The target was a DUF3303 domain-containing protein from Rhodospirillales.

Target sequence: MKNYIATHSFFSEKLKADCFEAIGSMSEGEIASSMTGERAICQMTWHDGGIGMEMVCWWKAESPDAIIDQLGDMNSFFTTESKELDQTIDFNAMRG

Starting nanobody, numbered sequentially along the chain: QVQLVETGGGLVQPGGSLKLSCAASGSTFSIFAMGWYRQAPGKQRELVATMFSDGGIYSEDSVKGRFTISRDNAKNTVYLQMNSLKPEDTAVYYCNAARPSPGGRSYWGQGTQVTVSS

The predicted pose of the binder on its target:
């Protein structure tokens, strides 16, 4: 599995609102399961509480296509661009 | 369960036109966002156009004005009319059906090859 930073860009304000409403109706376990697959596993999502039109995610995945496949129905809300990043500096681990 | 079958791909000269069709079966078609993606050799799959269940449309900037997505709910079919085709449009084109609801997997067709040869 490789590390990717994926940027999700919402298609519209309406679809952004719909996305956050739909996620808000899900349990934490349901959300986590939907973002966990054999070929792509979301590690973290960062967003600004719906102010902007983007969310950023850290994925461990086999490929950008695996991320698109795992996103599934979420692809109706936003388009996704992924960049592979193969170097990591973990400052928390360095702090001991 | 939804099955998607794409048709209409082929070989065409630059400047030519093709119309792709994606026929859906097994579920209520009208609730899906119906999208066309393409994948050229060595590149990641990219979204080309989406028609949402309310009739709204998204098109990628590189195809705006040349490609038109349309939908026939009576036939459970989405179309991609491709005009002014360029060699860079050469790709496998995939149909996707996604509900406007998180937590499920979307549905993909097997793809249809479009080749624009100069």
């Amino acid at each position: 599995m490789k590390n990717y930073i994926a940027t999700h860009s919402f298609f519209s304000e309406k679809l952004k609102a719909d996305c956050f409403e739909a996620i808000g109706s899900m349990s934490e376990g349901e959300i986590a399961s939907s973002m966990t697959g054999e070929r792509a596993i979301c590690q973290m999502t960062w967003h600004d509480g719906g102010i902007g039109m983007e969310m950023v995610c850290w994925w461990k995945a086999e490929s950008p296509d695996a991320i698109i496949d795992q996103l599934g129905d979420m692809n109706s809300f936003f388009t996704t661009e992924s960049k592979e990043l193969d170097q990591t500096i973990d400052f928390n681990a360095m702090r001991g | 369960q939804v099955q998607l079958v794409e048709t209409g791909g082929g070989l065409v000269q630059p400047g030519g036109s093709l119309k792709l069709s994606c026929a859906a079966s097994g579920s209520t078609f009208s609730i899906f966002a119906m999208g066309w993606y393409r994948q050229a050799p060595g590149k990641q799959r990219e979204l080309v156009a989406t028609m949402f269940s309310d009739g709204g449309i998204y098109s990628e900037d590189s195809v705006k004005g040349r490609f038109t997505i349309s939908r026939d709910n009576a036939k459970n079919t989405v179309y991609l009319q491709m005009n002014s085709l360029k060699p860079e449009d050469t790709a496998v084109y995939y149909c996707n059906a996604a509900r406007p609801s998180p937590g499920g997997r979307s549905y993909w067709g097997q793809g249809t090859q479009v080749t624009v040869s100069s």

All structures and outcomes here were computed rather than measured, so every judgment of binding is a prediction.

## Candidate 1: CDR2

We began with Tyr58Pro, which underperformed the starting design by a wide margin in silico. The binder's tyrosine had packed against the target's Phe11, and with proline no reliable pose emerged. Losing the aromatic ring, constraining the backbone, or both could have been responsible.

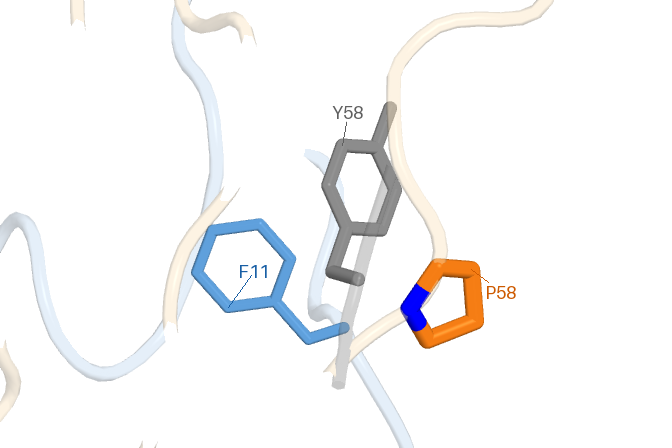
Tyr58Pro laid onto the earlier pose near Phe11, with the old side chain gray, the new one orange and target residues blue. Dashes in these pictures mark polar contacts in a single prediction; the description keeps to bonds found in a majority of the models.

## Candidate 2: CDR3

Ser101Arg + Gly104Ser also fell far short of the starting design in silico. Ser101 had only grazed the target's Asp73, Ser76 and Phe77, while Gly104 had made a backbone-to-backbone hydrogen bond with Asp73. The complex became uncertain, perhaps because this turn needed glycine's flexibility or had little room for arginine.

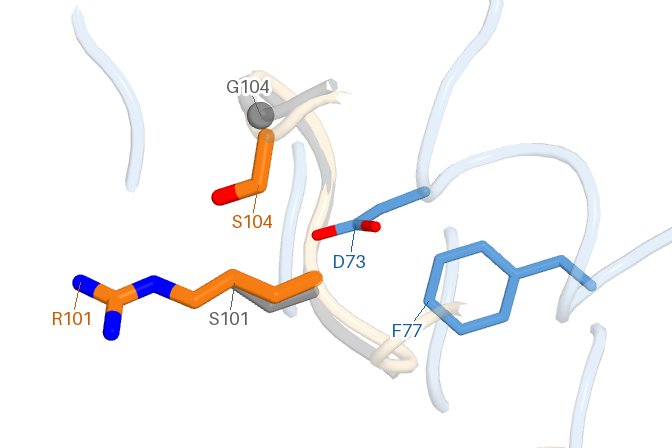
Ser101Arg + Gly104Ser beside the target's Asp73 and Phe77.

## Candidate 3: CDR2 and CDR3

With Phe52Asn + Asp54Gln + Arg99Lys, the nanobody heavily underperformed in silico. Phe52 had rested on the target's Phe11 and Leu15, Asp54 had lacked a stable contact, and Arg99 had formed a salt bridge with Asp73 and backbone hydrogen bonds to Asp73 and Ser76. No dependable pose remained. Lysine kept the charge, but asparagine was probably a poor match for the hydrophobic patch.

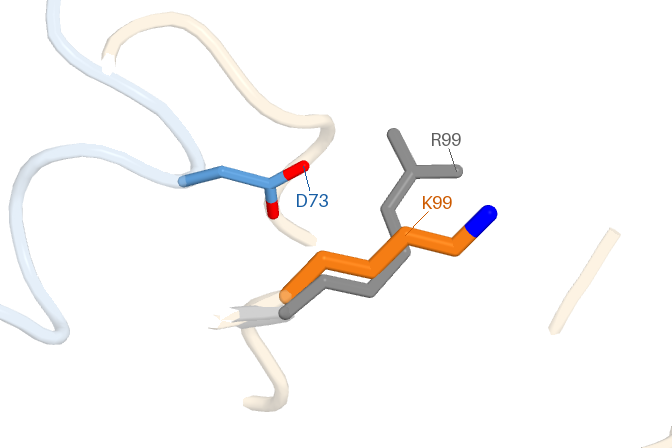
Arg99Lys laid onto the earlier pose near the target's Asp73.

## Candidate 4: CDR3

Next came Ala98His + Gly103Leu + Gly104Met, which did much worse in silico than the starting design. Ala98 had sat against the target's Asp73 and Ser76, Gly103 had brushed Met26 and Ser34, and Gly104 had bonded to Asp73. Three larger side chains may have crowded the loop, which could no longer be placed with confidence.

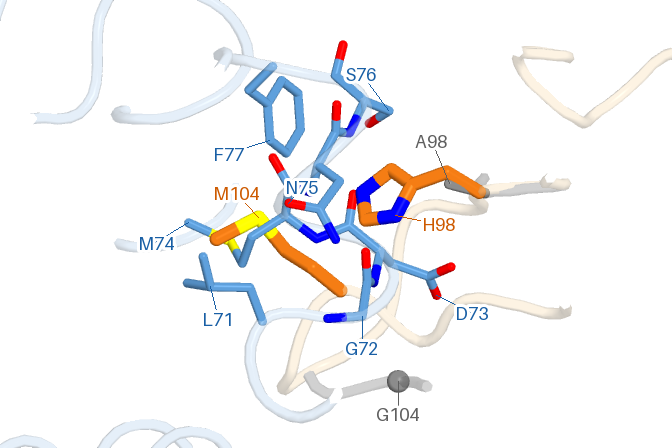
Ala98His and Gly104Met laid onto the earlier pose along target residues Leu71 to Phe77.

## Candidate 5: CDR2 and CDR3

Tyr58Phe + Ser101Arg plainly underperformed the starting design in silico. Phenylalanine preserved the ring that had met the target's Phe11, yet the pose was unreliable. Arginine at 101, shared with candidate 2, was a plausible culprit in a spot close to the target, although the missing tyrosine hydroxyl could also have mattered.

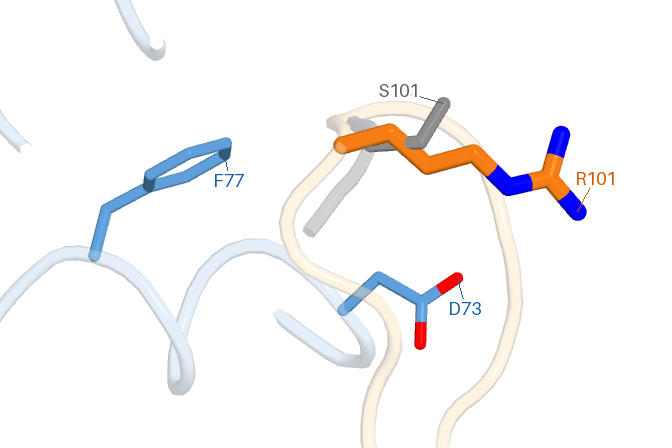
Ser101Arg beside the target's Asp73 and Phe77.

## Candidate 6: CDR3

In silico, Pro100Ala + Ser101Leu lagged far behind the starting design. Both original residues had only skimmed the target around Ser76 and Phe77, so lost contacts hardly explained why no clear pose was found. The loop's shape may have changed, or leucine may have been too bulky.

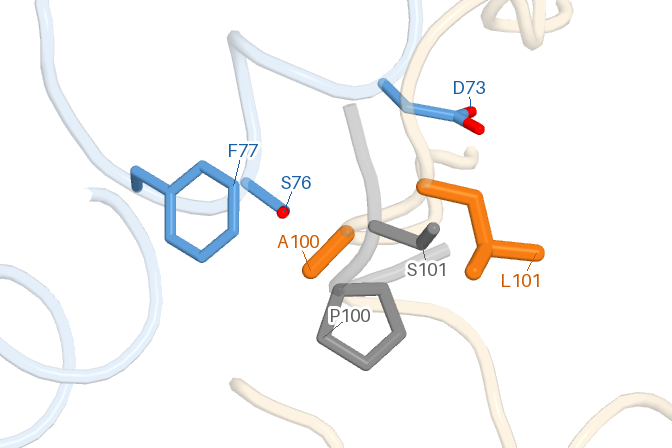
Pro100Ala + Ser101Leu near the target's Asp73, Ser76 and Phe77.

## Candidate 7: CDR3

Pro102Glu + Gly104Trp underperformed sharply in silico. Pro102 had nestled among the target's Ala22, Ile23, Met26, Met74 and Phe77, a nonpolar setting likely to disfavor a charge. Tryptophan, meanwhile, added great bulk where glycine had approached the backbone of Asp73. Either could account for the absence of a trustworthy pose.

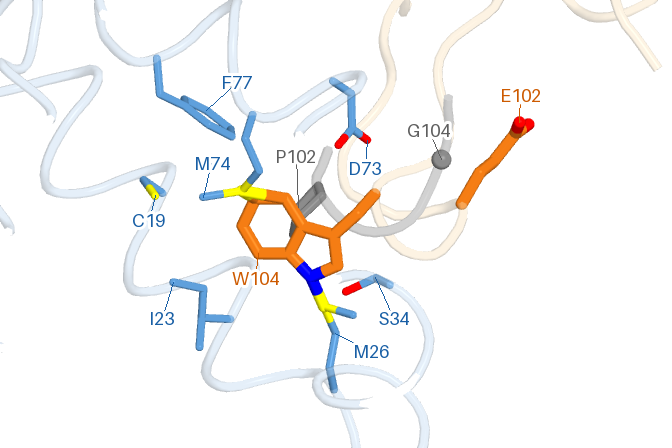
Pro102Glu + Gly104Trp among target residues including Ile23, Met26, Asp73, Met74 and Phe77.

## Candidate 8: CDR3

Pro100Lys + Ser106Gly outperformed the starting design in silico. Where proline had made only glancing contact, Lys100 packed against the target's Leu15, Asp18 and Phe77 and formed a salt bridge with Asp18, despite the like charge of Lys14 nearby. Position 106 traded packing on Gly72 for a backbone hydrogen bond to Asp73. Both mutations were kept in what became the best design so far.

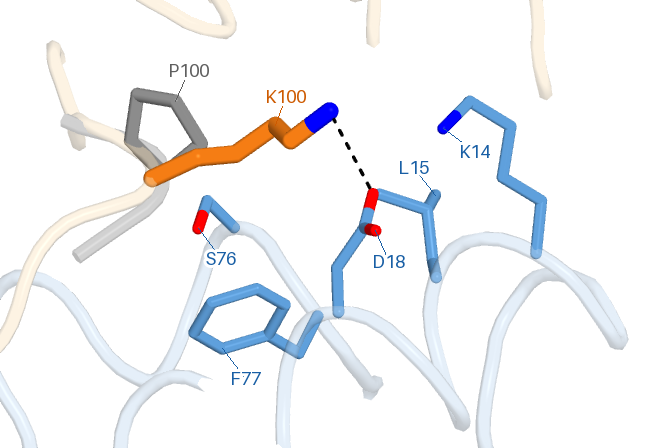
Pro100Lys near the target's Lys14, Leu15, Asp18, Ser76 and Phe77.

## Candidate 9: Position 106

The reversal Gly106Ser greatly underperformed the best design so far in silico. Glycine had hydrogen-bonded to the target's Asp73, whereas serine left the pose in doubt. So Lys100 alone was not enough. Since the starting design had accommodated serine, the lysine-bearing loop seemed to depend on the room or flexibility of glycine.

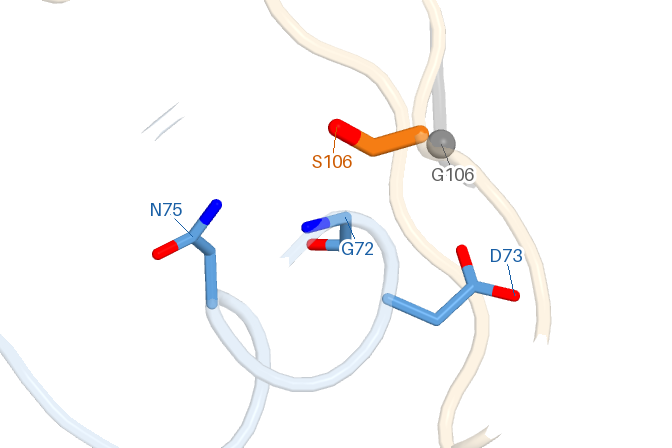
Gly106Ser beside the target's Gly72, Asp73 and Asn75.

## Candidate 10: CDR3

For Arg99Gly + Ser101Gly + Pro102Gln, the in silico result was far below the best design so far. The mutations removed the arginine that lay against the target's Asp73, trimmed a serine that grazed it, and put a polar group where proline had met Ala22 and Met26. No convincing pose survived, possibly also because two new glycines loosened the loop.

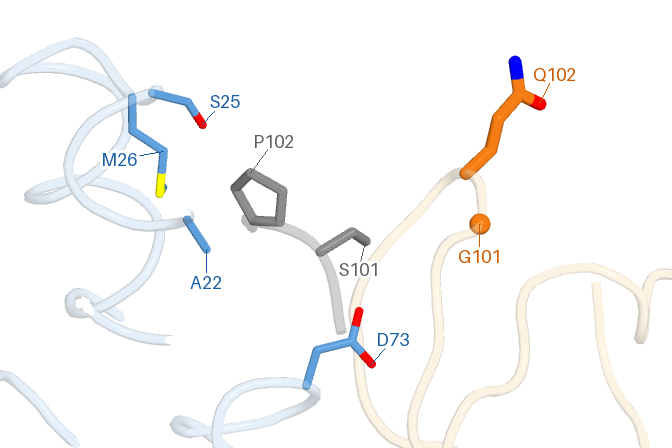
Ser101Gly and Pro102Gln laid onto the earlier pose near the target's Ala22, Ser25, Met26 and Asp73.

## Candidate 11: CDR3

Ala98Asn + Pro102Val + Arg105Lys outperformed the best design so far in silico. Asn98 retained alanine's packing against the target's Asp73 and Ser76. Val102 stayed hydrophobic, touching Met26 and Met74 instead of Ala22 and Met26, and Lys105 replaced arginine's faint contacts with a hydrogen bond to Gln70.

Elsewhere, the binder's Ser101 gained a hydrogen bond to Asp73, while Ala33 and Arg99 lost packing and Gln44 lost a hydrogen bond. All three mutations were carried forward, though none could be credited individually.

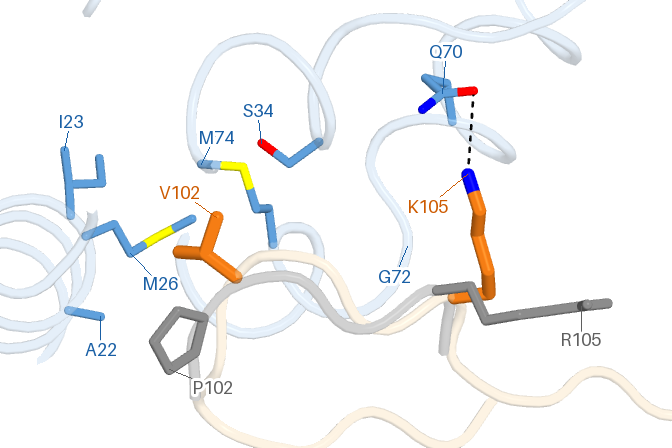
Pro102Val and Arg105Lys among target residues including Ala22, Met26, Gln70 and Met74.

## Candidate 12: CDR1

The single mutation Met34Arg outperformed that new best design in silico. Neither side chain made lasting contact with the target. However, the binder's neighboring Phe32 and Ala33 now packed against the target's Leu15 and Ser76, respectively, and Gln44 regained its hydrogen bond to the backbone of Ser82. The effect was presumably indirect, perhaps a repositioning of CDR1, and Arg34 was kept.

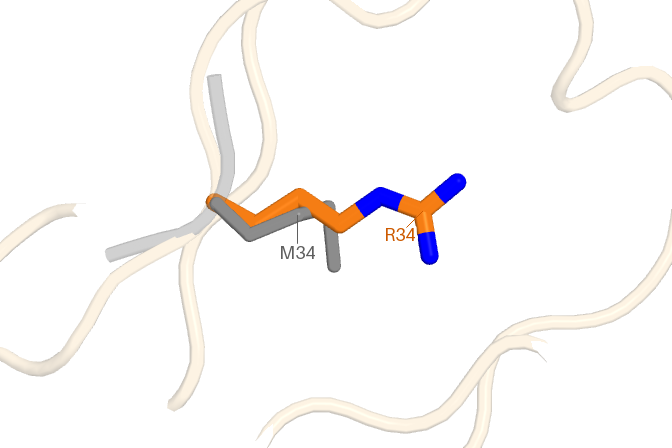
Met34Arg, with no target residue close enough to be drawn.

## Candidate 13: CDR2

Ser53Asp roughly matched the best design so far in silico. Neither serine nor aspartate engaged the target consistently, so the added charge apparently had little to act on. Serine stayed.

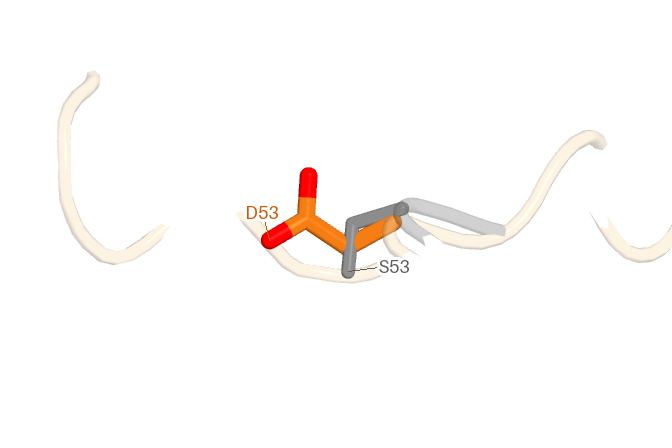
Ser53Asp, with no target residue within drawing range.

## Candidate 14: CDR2

With Ile57Thr, in silico performance was essentially unchanged. This position had no persistent target contact before or after, which probably explained its tolerance of a smaller, more polar residue. The mutation was not adopted.

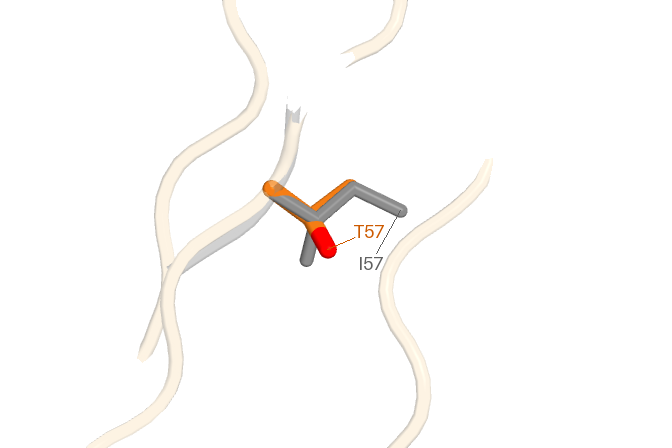
Ile57Thr, with no target residue near enough to show.

## Candidate 15: Position 106

Gly106Asp substantially underperformed the best design so far in silico. By then, glycine only brushed the target's Gly72 and Asp73, and aspartate made no stable contact. Repulsion from Asp73 was possible, but neutral serine had also fared poorly alongside Lys100, suggesting that this loop needed glycine itself.

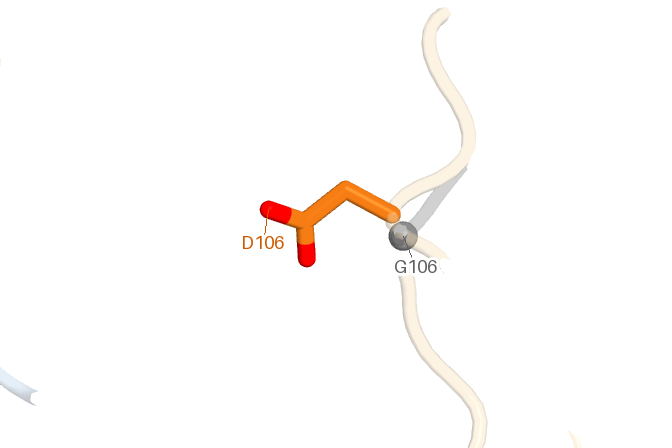
Gly106Asp, with the old binder laid onto the new pose and no target residue close enough to be drawn.

## Candidate 16: CDR3

Arg99Tyr + Ser101Glu trailed the best design so far by a large margin in silico. Arg99's salt bridge and Ser101's hydrogen bond had both gone to the target's Asp73, and neither replacement held any contact. Removing a positive charge while adding a negative one probably suited this acidic site poorly.

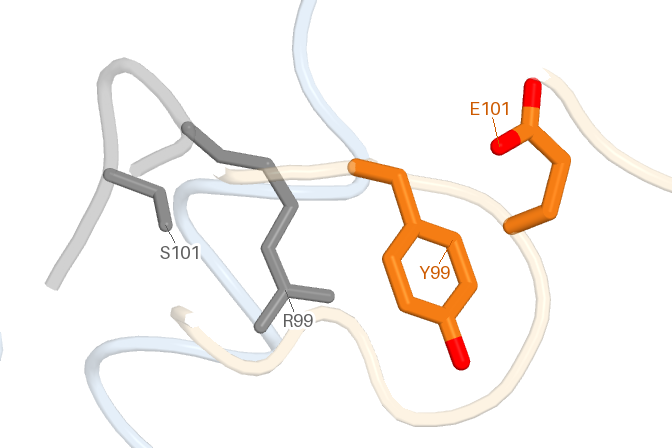
Arg99Tyr + Ser101Glu, with the old binder laid onto the new pose and no target residue within drawing range.

## Candidate 17: Position 98

Asn98Pro underperformed severely in silico. Asparagine had packed against the target's Asp73, and proline touched Asp73, Asn75 and Ser76, although the binder's Ala33 lost its contact with Ser76. The contacts alone did not explain so large a drop. Proline may have distorted the base of CDR3.

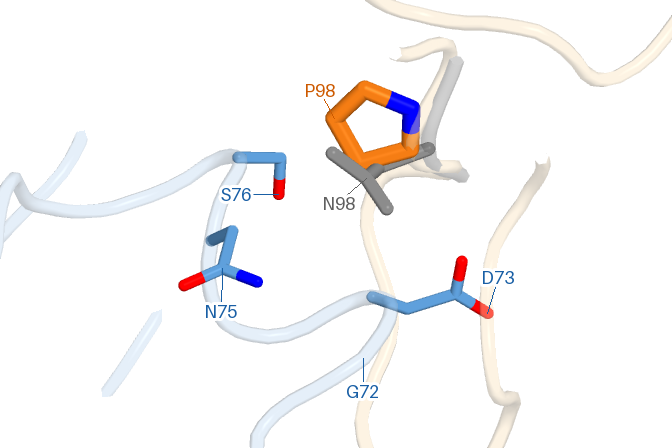
Asn98Pro beside the target's Gly72, Asp73, Asn75 and Ser76.

The best design overall was candidate 12, carrying Met34Arg + Ala98Asn + Pro100Lys + Pro102Val + Arg105Lys + Ser106Gly. It far outperformed the starting nanobody in silico, and its interface was predicted with confidence.

Final sequence: QVQLVETGGGLVQPGGSLKLSCAASGSTFSIFARGWYRQAPGKQRELVATMFSDGGIYSEDSVKGRFTISRDNAKNTVYLQMNSLKPEDTAVYYCNANRKSVGGKGYWGQGTQVTVSS

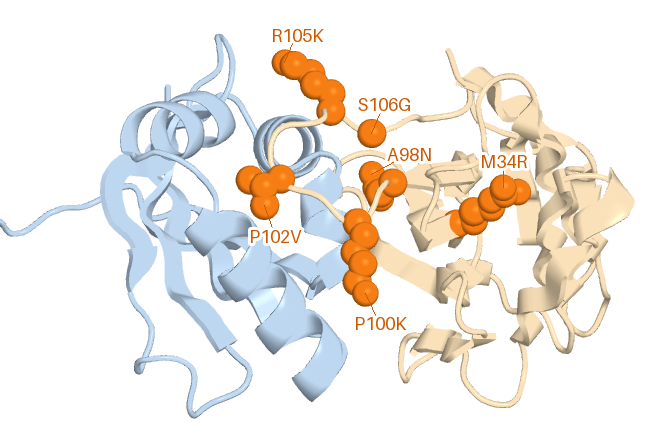
The final complex, with the target pale blue, the binder pale orange and side chains that differ from the start as orange spheres.

So what did this target want? The predictions favored a CDR3 gathered around the target's Asp73, with Arg99 supplying a positive charge, a small Ser101 a hydrogen bond, and Gly104 a backbone contact. They also favored Lys100 facing the target's Asp18, provided position 106 was glycine, and a compact hydrophobic residue at 102 against Met26 and Met74. Alanine or asparagine fitted at 98, and Arg34 helped without a direct contact.

Beyond that loop, the favored design covered the target's Phe11 and Leu15 with Phe32, Leu47, Thr50, Phe52 and Tyr58, a largely aromatic and hydrophobic group. In the framework, Arg45 paired with the target's Asp65 and Asp69, Gln39 and Gln44 added hydrogen bonds, and Trp108 rested on Ile68.

The predictions most clearly disfavored proline at 58 or 98, and serine or aspartate at 106 alongside Lys100. More tentatively, because these mutations came in groups, they argued against replacing Arg99 or Gly104, adding bulk at 101, or placing a polar or charged side chain at 102.